This site posed the problem of covering exposed hydrophobic side chains, among them methionines, leucines and a tryptophan, while accommodating the charged residues and backbone groups around them. The target was a RICIN domain-containing protein from Actinoplanes, possibly a single domain of it, and the binder was a nanobody.

Target sequence: MQSGKVLDATNCGTANGTTVQQWQSLGNTCQQWRFTSVGANKWTITNVNAGKVLDAVNCGLALGTAVNLWQSLGNTCQQWAVIPAGNGRYELVVENSGMVLDDQDCGTANGTPARLWMWLNNTCQLWSIAS

Starting nanobody: EVQLQASGGGLVQPGGSLRLSCAASGITSSFYNGSWYRQAPGKQREVVATISYVGVTQYQDSVEGRFTISRDMAKNTVYLQMNSLKPEDTAVYFCNALGLSGPMRRYWGQGTQVTVSS

Predicted complex (target, then binder):
Amino acid sequence: MQSGKVLDATNCGTANGTTVQQWQSLGNTCQQWRFTSVGANKWTITNVNAGKVLDAVNCGLALGTAVNLWQSLGNTCQQWAVIPAGNGRYELVVENSGMVLDDQDCGTANGTPARLWMWLNNTCQLWSIAS
Amino acid sequence: EVQLQASGGGLVQPGGSLRLSCAASGITSSFYNGSWYRQAPGKQREVVATISYVGVTQYQDSVEGRFTISRDMAKNTVYLQMNSLKPEDTAVYFCNALGLSGPMRRYWGQGTQVTVSS
């Protein structure tokens, strides 16, 4: 994340369909994510506050598909490959489409949407993961 | 060990066609995403096309409708069919693949030169 901001559940929402964005770190559970292995190279990513998983909206295959929180359904639209990129940073690749989690247009502002995009080999698609 | 071999570049006139191939060897795990990038002189490397393991494709706007990415799972090869080539397509083309071995990681092939000029 080149902006120094973190992945955030919009307005600390807990409902299915809650959008996910970039926001300044607030130190709360709405910005904390648990990675749980579901097999080789596959992970669910659970928002600590909501108890729901990071999800590709409607299992979309188009560039710019949004990501949200949704109840766990056990499908590939909620499973992510975690790819080391060095220096404690990772690419997150959704299993249903092979797109990567992307900070839209390399935005640095609070509220910049997280979305799915082609891998661009830049820092806007790299995410720091801390326990 | 995994290696990617890119081939098929060359000199072609505007409006011509070329087909690039990127063959993977040494594969030990699931075969995931393939992609093509290009780098023109004095420019940064840019994504051209991607294909996911389920066959979902995406293209850079400037090549959509002219280029087609595909793959042959049996041969572990990714292709880029380039039609209606323009001088602006002149670049070194690089292939990239994800997930060709144990821990999932990205692999780069050597570049292949494509030159479009009259």
């Amino acid at each position: 994340m080149q902006s120094g901001k973190v992945l955030d559940a919009t307005n600390c929402g807990t409902a299915n369909g809650t959008t996910v964005q970039q926001w300044q770190s607030l130190g709360n559970t709405c910005q904390q994510w648990r990675f749980t292995s579901v097999g080789a190279n596959k992970w669910t990513i659970t928002n600590v506050n909501a108890g729901k998983v990071l999800d590709a909206v409607n299992c979309g295959l188009a560039l710019g598909t949004a990501v949200n929180l949704w109840q766990s359904l056990g499908n590939t639209c909620q499973q992510w490959a975690v790819i080391p990129a060095g220096n404690g940073r990772y690419e997150l690749v959704v299993e249903n489409s092979g797109m990567v989690l992307d900070d839209q247009d390399c935005g640095t502002a609070n509220g910049t949407p997280a979305r799915l995009w082609m891998w661009l080999n830049n820092t806007c698609q790299l995410w720091s993961i801390a326990s | 060990e995994v290696q990617l071999q890119a081939s098929g570049g060359g000199l072609v006139q505007p409006g011509g066609s070329l087909r690039l191939s990127c063959a993977a060897s040494g594969i030990t795990s699931s075969f995931y995403n393939g992609s093509w990038y290009r780098q023109a002189p004095g420019k940064q490397r840019e994504v051209v096309a991607t294909i996911s393991y389920v066959g979902v494709t995406q293209y850079q706007d400037s090549v959509e409708g002219r280029f087609t990415i595909s793959r042959d799972m049996a041969k572990n090869t990714v292709y880029l069919q380039m039609n209606s080539l323009k001088p602006e397509d002149t670049a070194v083309y690089f292939c990239n693949a994800l997930g060709l071995s144990g821990p999932m990681r990205r692999y780069w092939g050597q570049g292949t030169q494509v030159t479009v000029s009259s």

All structures were computed, and each change in binding reflects how a predictive model rated the variant's interface, with nothing measured. Residues are numbered sequentially along each chain, without an antibody numbering scheme. Every substitution was made in the nanobody and judged against the parent sequence, the best design up to that point.

## Variant 1: Q58->I + L98->F + R106->N

Q58 in CDR2 hydrogen-bonded to the target's L61 backbone and lay against its L63, M99 and M118. In CDR3, L98 touched target I83, while R106 formed a salt bridge with target E91 and rested on target W119. Predicted affinity fell sharply, and the nanobody could no longer be placed reliably. Losing the hydrogen bond or salt bridge may have mattered, but the substitutions could not be separated here.

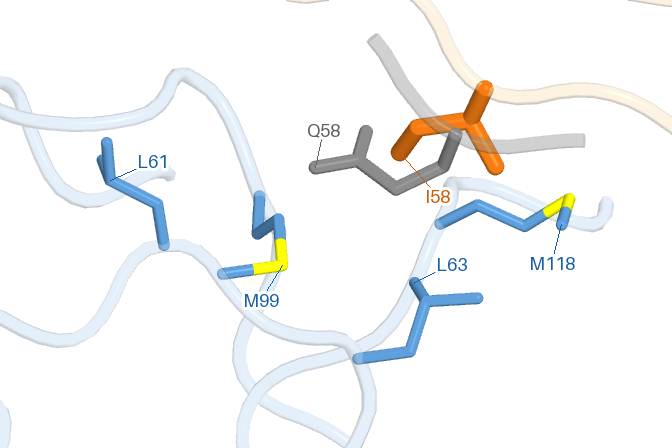
Q58->I is shown with target L61, L63, M99 and M118, with the old side chain gray, the new one orange and target residues blue. Each close-up shows one of several predicted models, with close polar atoms joined by dashes; the description keeps to bonds found in a majority of the models.

## Variant 2: Y53->I

Y53 in CDR2 leaned on target E95 and hydrogen-bonded to its backbone. The prediction was essentially unchanged, and the parent sequence stayed. Isoleucine kept no persistent contact, suggesting that the tyrosine had contributed little.

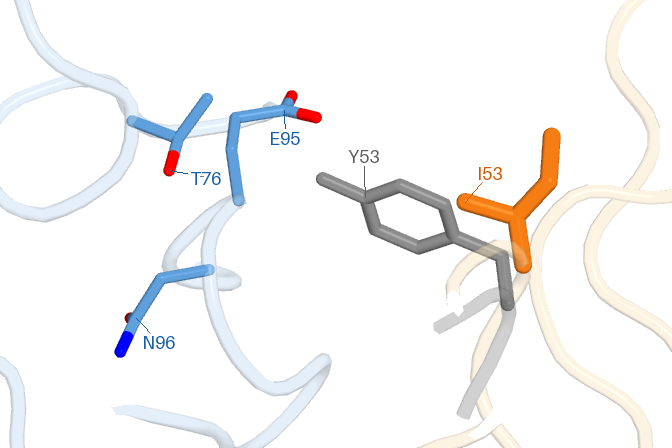
Y53->I is shown with target T76, E95 and N96.

## Variant 3: R106->I

This substitution changed only the CDR3 arginine that engaged target E91 and W119. It was computed to be strongly unfavorable, leaving no trustworthy binding mode. Arginine can lay its long side chain against an aromatic ring while pairing with a carboxylate. Neither isoleucine nor the earlier asparagine offers that reach or charge, which probably explains the loss.

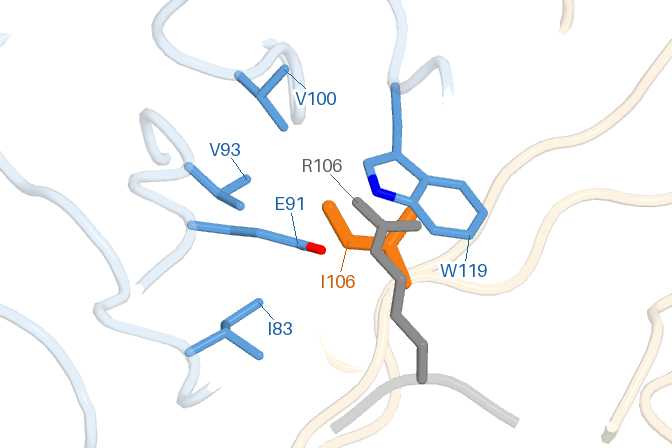
R106->I is shown with target I83, E91, V93, V100 and W119.

## Variant 4: G102->S

G102 in CDR3 had no lasting contact with the target. The variant came out level in the prediction and was not kept. Serine likewise found no partner.

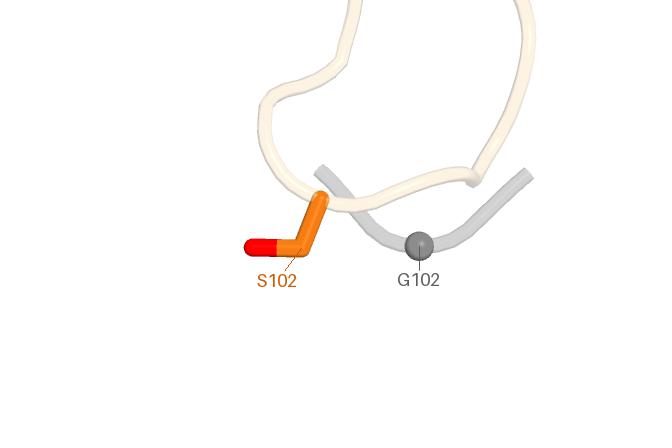
G102->S is shown, with no target residue near enough to draw.

## Variant 5: F31->N

F31 in CDR1 made no consistent contact with the target. Predicted affinity rose, and this became the parent sequence. Asparagine also stayed clear, while Y53 lost its bond to the target's E95 backbone and nanobody N96 eased away from target W119. The contacts did not explain the gain.

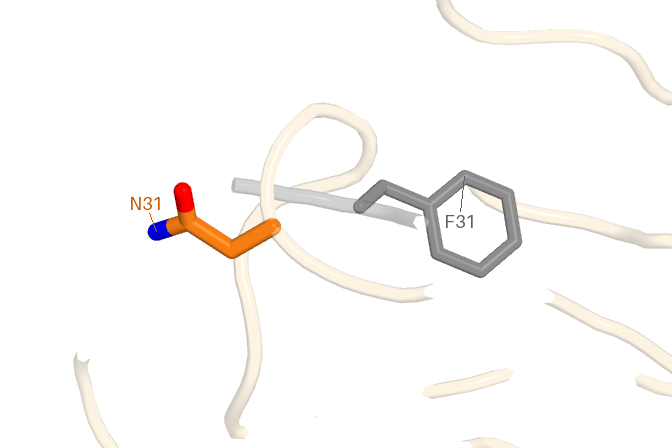
F31->N is shown, with no target residue within drawing range.

## Variant 6: S52->G + Y59->F + L100->F

In CDR2, S52 now only grazed target S97 and G98, and Y59 brushed target L63 and M118. The backbone of L100 in CDR3 hydrogen-bonded to target N41. The combination came out far behind in the prediction, with no dependable docking. A more flexible CDR2 or a bulkier CDR3 could have been responsible, but neither was tested alone.

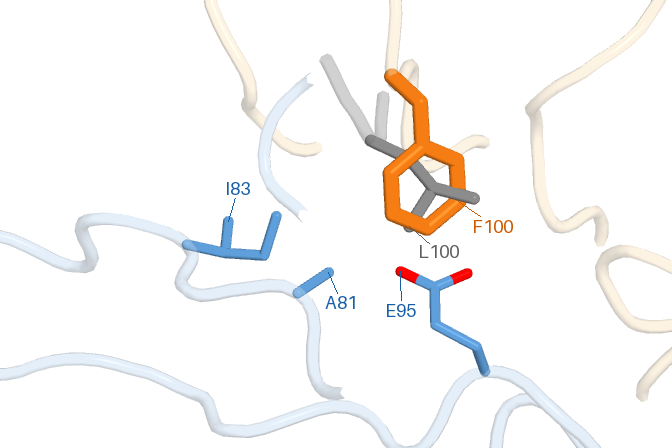
L100->F is shown with target A81, I83 and E95, with the variant overlaid on the earlier design's pose.

## Variant 7: Y53->D

In the current parent sequence, Y53 hydrogen-bonded to target E95. Aspartate was computed to be about neutral and was not adopted. It placed a negative charge near E95, and nanobody Q58 lost its bond to the target's L61 backbone. That neither change registered suggested some tolerance at both places.

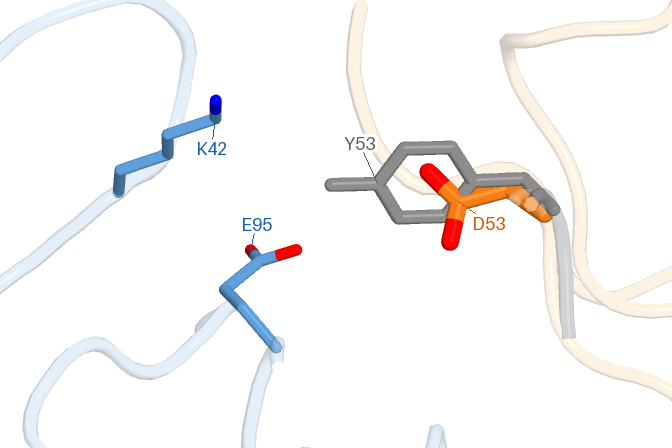
Y53->D is shown with target K42 and E95.

## Variant 8: Y53->R + G102->P + M104->G

Y53 had its hydrogen bond to target E95, G102 was unengaged, and M104 in CDR3 rested against target N41. This variant came out ahead in the prediction, and all three substitutions were carried forward.

R53 formed a salt bridge with E95, although it also approached the positively charged target K42. P102 settled against target A40 and N41, and G104 skimmed target N41, I83 and P84. Nanobody L98 gained contact with target V93, and P103 with target P84. Proline's rigidity and glycine's conformational freedom may have seated the loop better, but the credit could not be divided between the loop changes and the salt bridge.

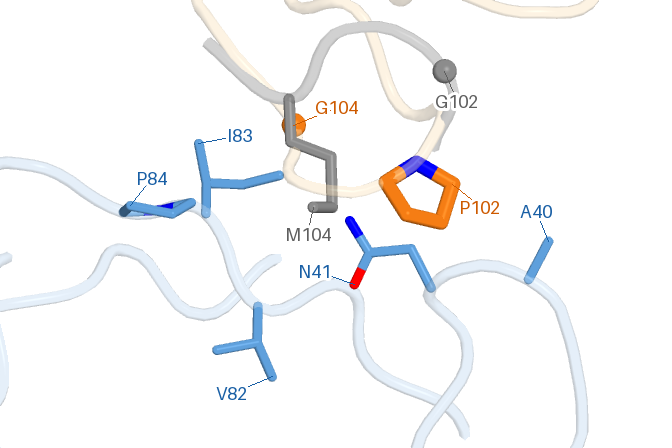
M104->G and G102->P are shown with target A40, N41, V82, I83 and P84.

## Variant 9: Y59->I

Y59 lay at the fringe of target L63 and M118. Predicted affinity held steady, so the tyrosine remained. Isoleucine made the same glancing contacts, consistent with a peripheral position that did not need a ring.

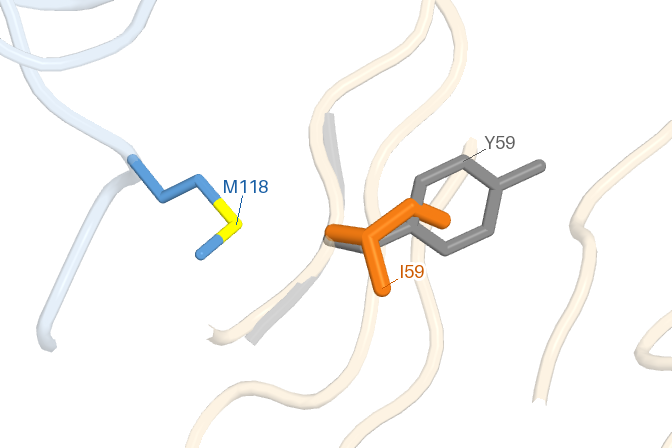
Y59->I is shown with target M118.

## Variant 10: G99->D

G99 in CDR3 just brushed target I83. The substitution was computed to be favorable and entered the parent sequence. Aspartate made no stable target contact, so the benefit had no direct explanation, though it may have restricted the loop's shape.

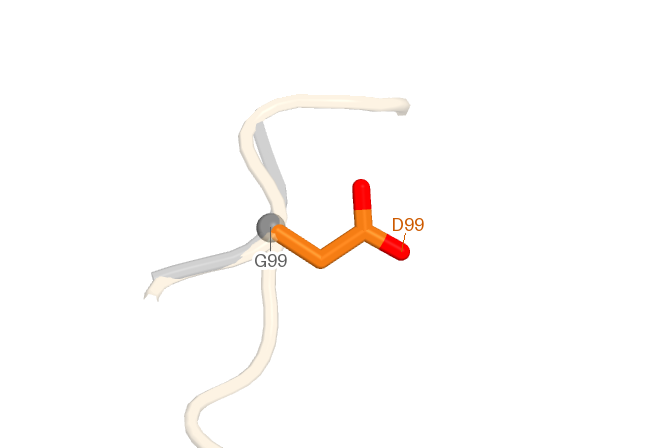
G99->D is shown, with no target residue close enough to include.

## Variant 11: G104->S

G104 lightly touched target N41, I83 and P84. With serine, predicted affinity fell. The new residue hydrogen-bonded to N41, but the bond between N41 and the nanobody's L100 backbone disappeared. The exchange may have cost the loop a more useful anchor.

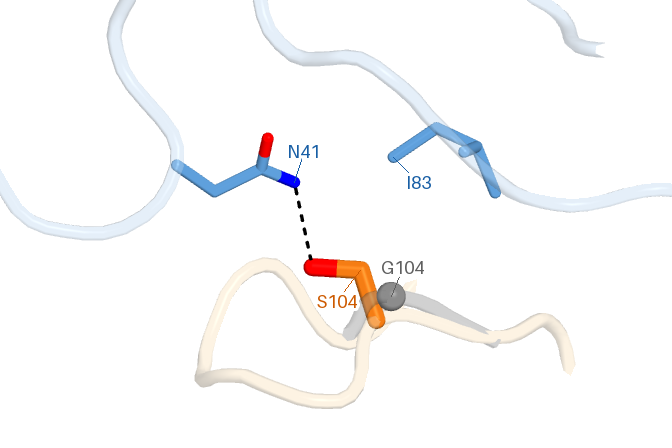
G104->S is shown with target N41 and I83.

## Variant 12: N96->T

The nanobody's N96, in CDR3, was in marginal contact with target W119. This variant came out behind in the prediction. Threonine did not engage the target, and packing was lost between nanobody Y37 and target W119, L98 and target V93, and R106 and target E91. Asparagine perhaps helped position those neighbors in a way that branched threonine could not.

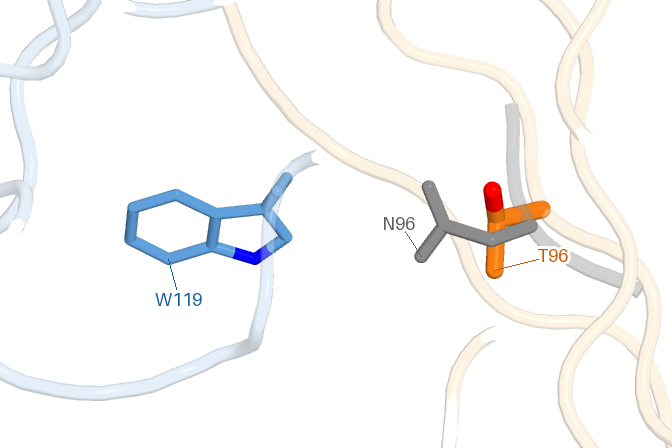
N96->T is shown with target W119.

## Variant 13: S52->Q

S52 sat in light contact with target S97 and G98. Predicted affinity dropped steeply. Glutamine reached the target's L61 backbone and lay against S97, but the nanobody shifted. Its N33 and R53 gained hydrogen bonds to the target backbone and its L98 met target G98, while T50 left target M118 and R53 lost its salt bridge. The longer side chain apparently did not fit the original arrangement.

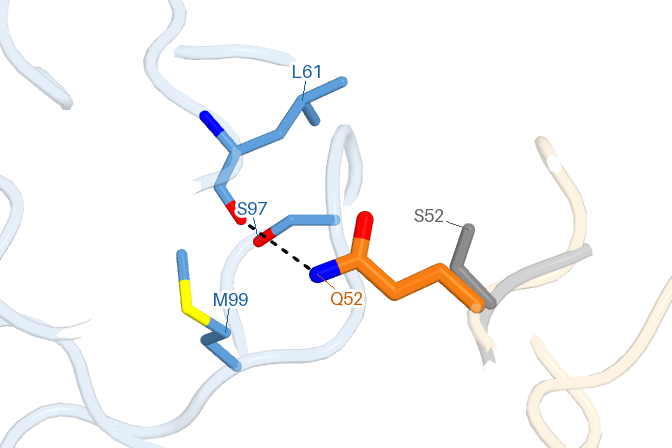
S52->Q is shown with target L61, S97 and M99, with the old binder overlaid on the new pose.

## Variant 14: L98->F

L98 nestled against target I83 and V93. Phenylalanine was computed to be highly unfavorable. It touched the same residues, so the contacts alone did not account for the result. A flat, larger ring may have suited these branched side chains less well, which could also have hurt variant 1.

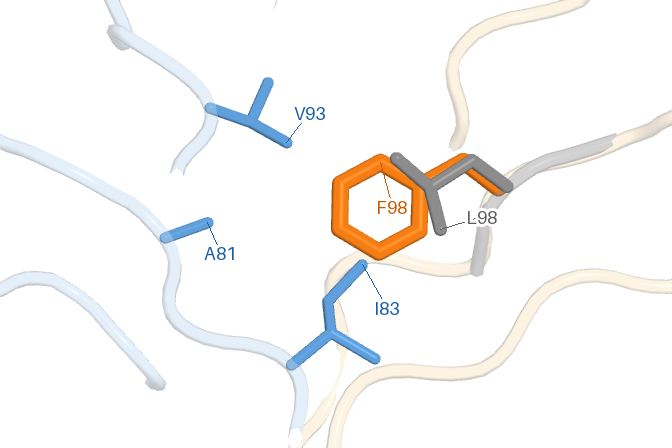
L98->F is shown with target A81, I83 and V93.

## Variant 15: L98->M + L100->E + P103->R

In CDR3, L98 touched target I83 and V93, the L100 backbone bonded to target N41, and P103 now only skimmed target N41, V82, I83 and P84. In the prediction, the set came out a long way behind.

M98 kept leucine's partners. E100 retained the backbone bond and met target A81 and I83, but brought its charge near target E95. R103 had no steady partner, and P102 lost target A40 and N41. Repulsion and a loosened loop were both plausible causes, with no single substitution isolated.

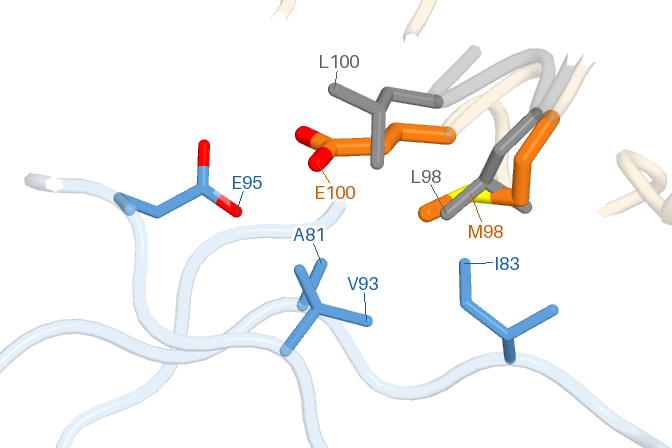
L100->E and L98->M are shown with target A81, I83, V93 and E95.

## Variant 16: T50->W

T50 in CDR2 lay against target M118. Tryptophan brought a large fall in predicted affinity. It kept M118 and added target S97, but nanobody V56 lost S97, Q58 lost target M99, and the L100 backbone lost target N41. The large ring probably wedged the surfaces apart.

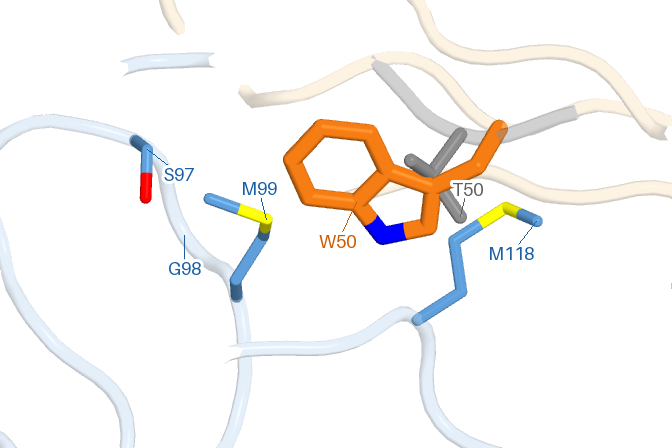
T50->W is shown with target S97, G98, M99 and M118.

## What the target asked of a binder

The best design was variant 10, carrying F31->N + Y53->R + G99->D + G102->P + M104->G. It came out far ahead of the starting nanobody in the prediction, with a confidently modelled interface.

Final nanobody: EVQLQASGGGLVQPGGSLRLSCAASGITSSNYNGSWYRQAPGKQREVVATISRVGVTQYQDSVEGRFTISRDMAKNTVYLQMNSLKPEDTAVYFCNALDLSPPGRRYWGQGTQVTVSS

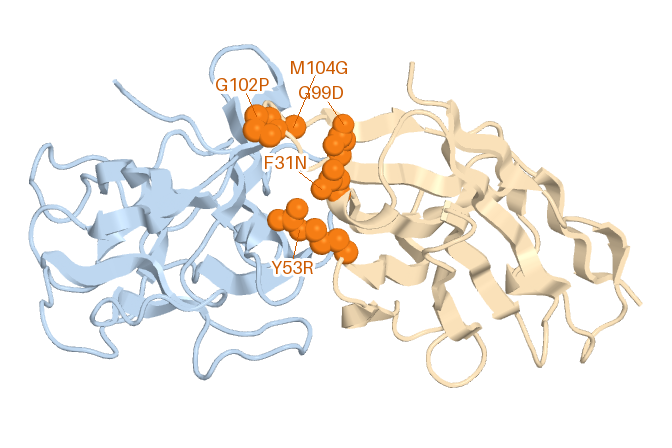
The final complex is shown with the target pale blue, the binder pale orange and side chains that differ from the start as orange spheres.

The predictions favored a long, positive side chain at nanobody position 106, pairing with target E91 and lying against W119. Framework Y37 and W108 also covered that tryptophan, with Y37 bonding to its backbone. Nanobody V47, T50 and Q58 met target M118, while V56 and Q58 engaged target L61. Of these supporting residues, only T50 was changed alone.

In CDR3, the predictions favored leucine at 98 against target I83 and V93, asparagine at 96, and a loop with P102 and G104 that preserved the L100 backbone bond to target N41. Arginine at 53 complemented target E95, although its own contribution was never isolated. Polar residues at 31 and 99 helped without steady target contact.

The predictions argued against removing R106, enlarging positions 50, 52 or 98, and accepting a new hydrogen bond at the cost of established contacts.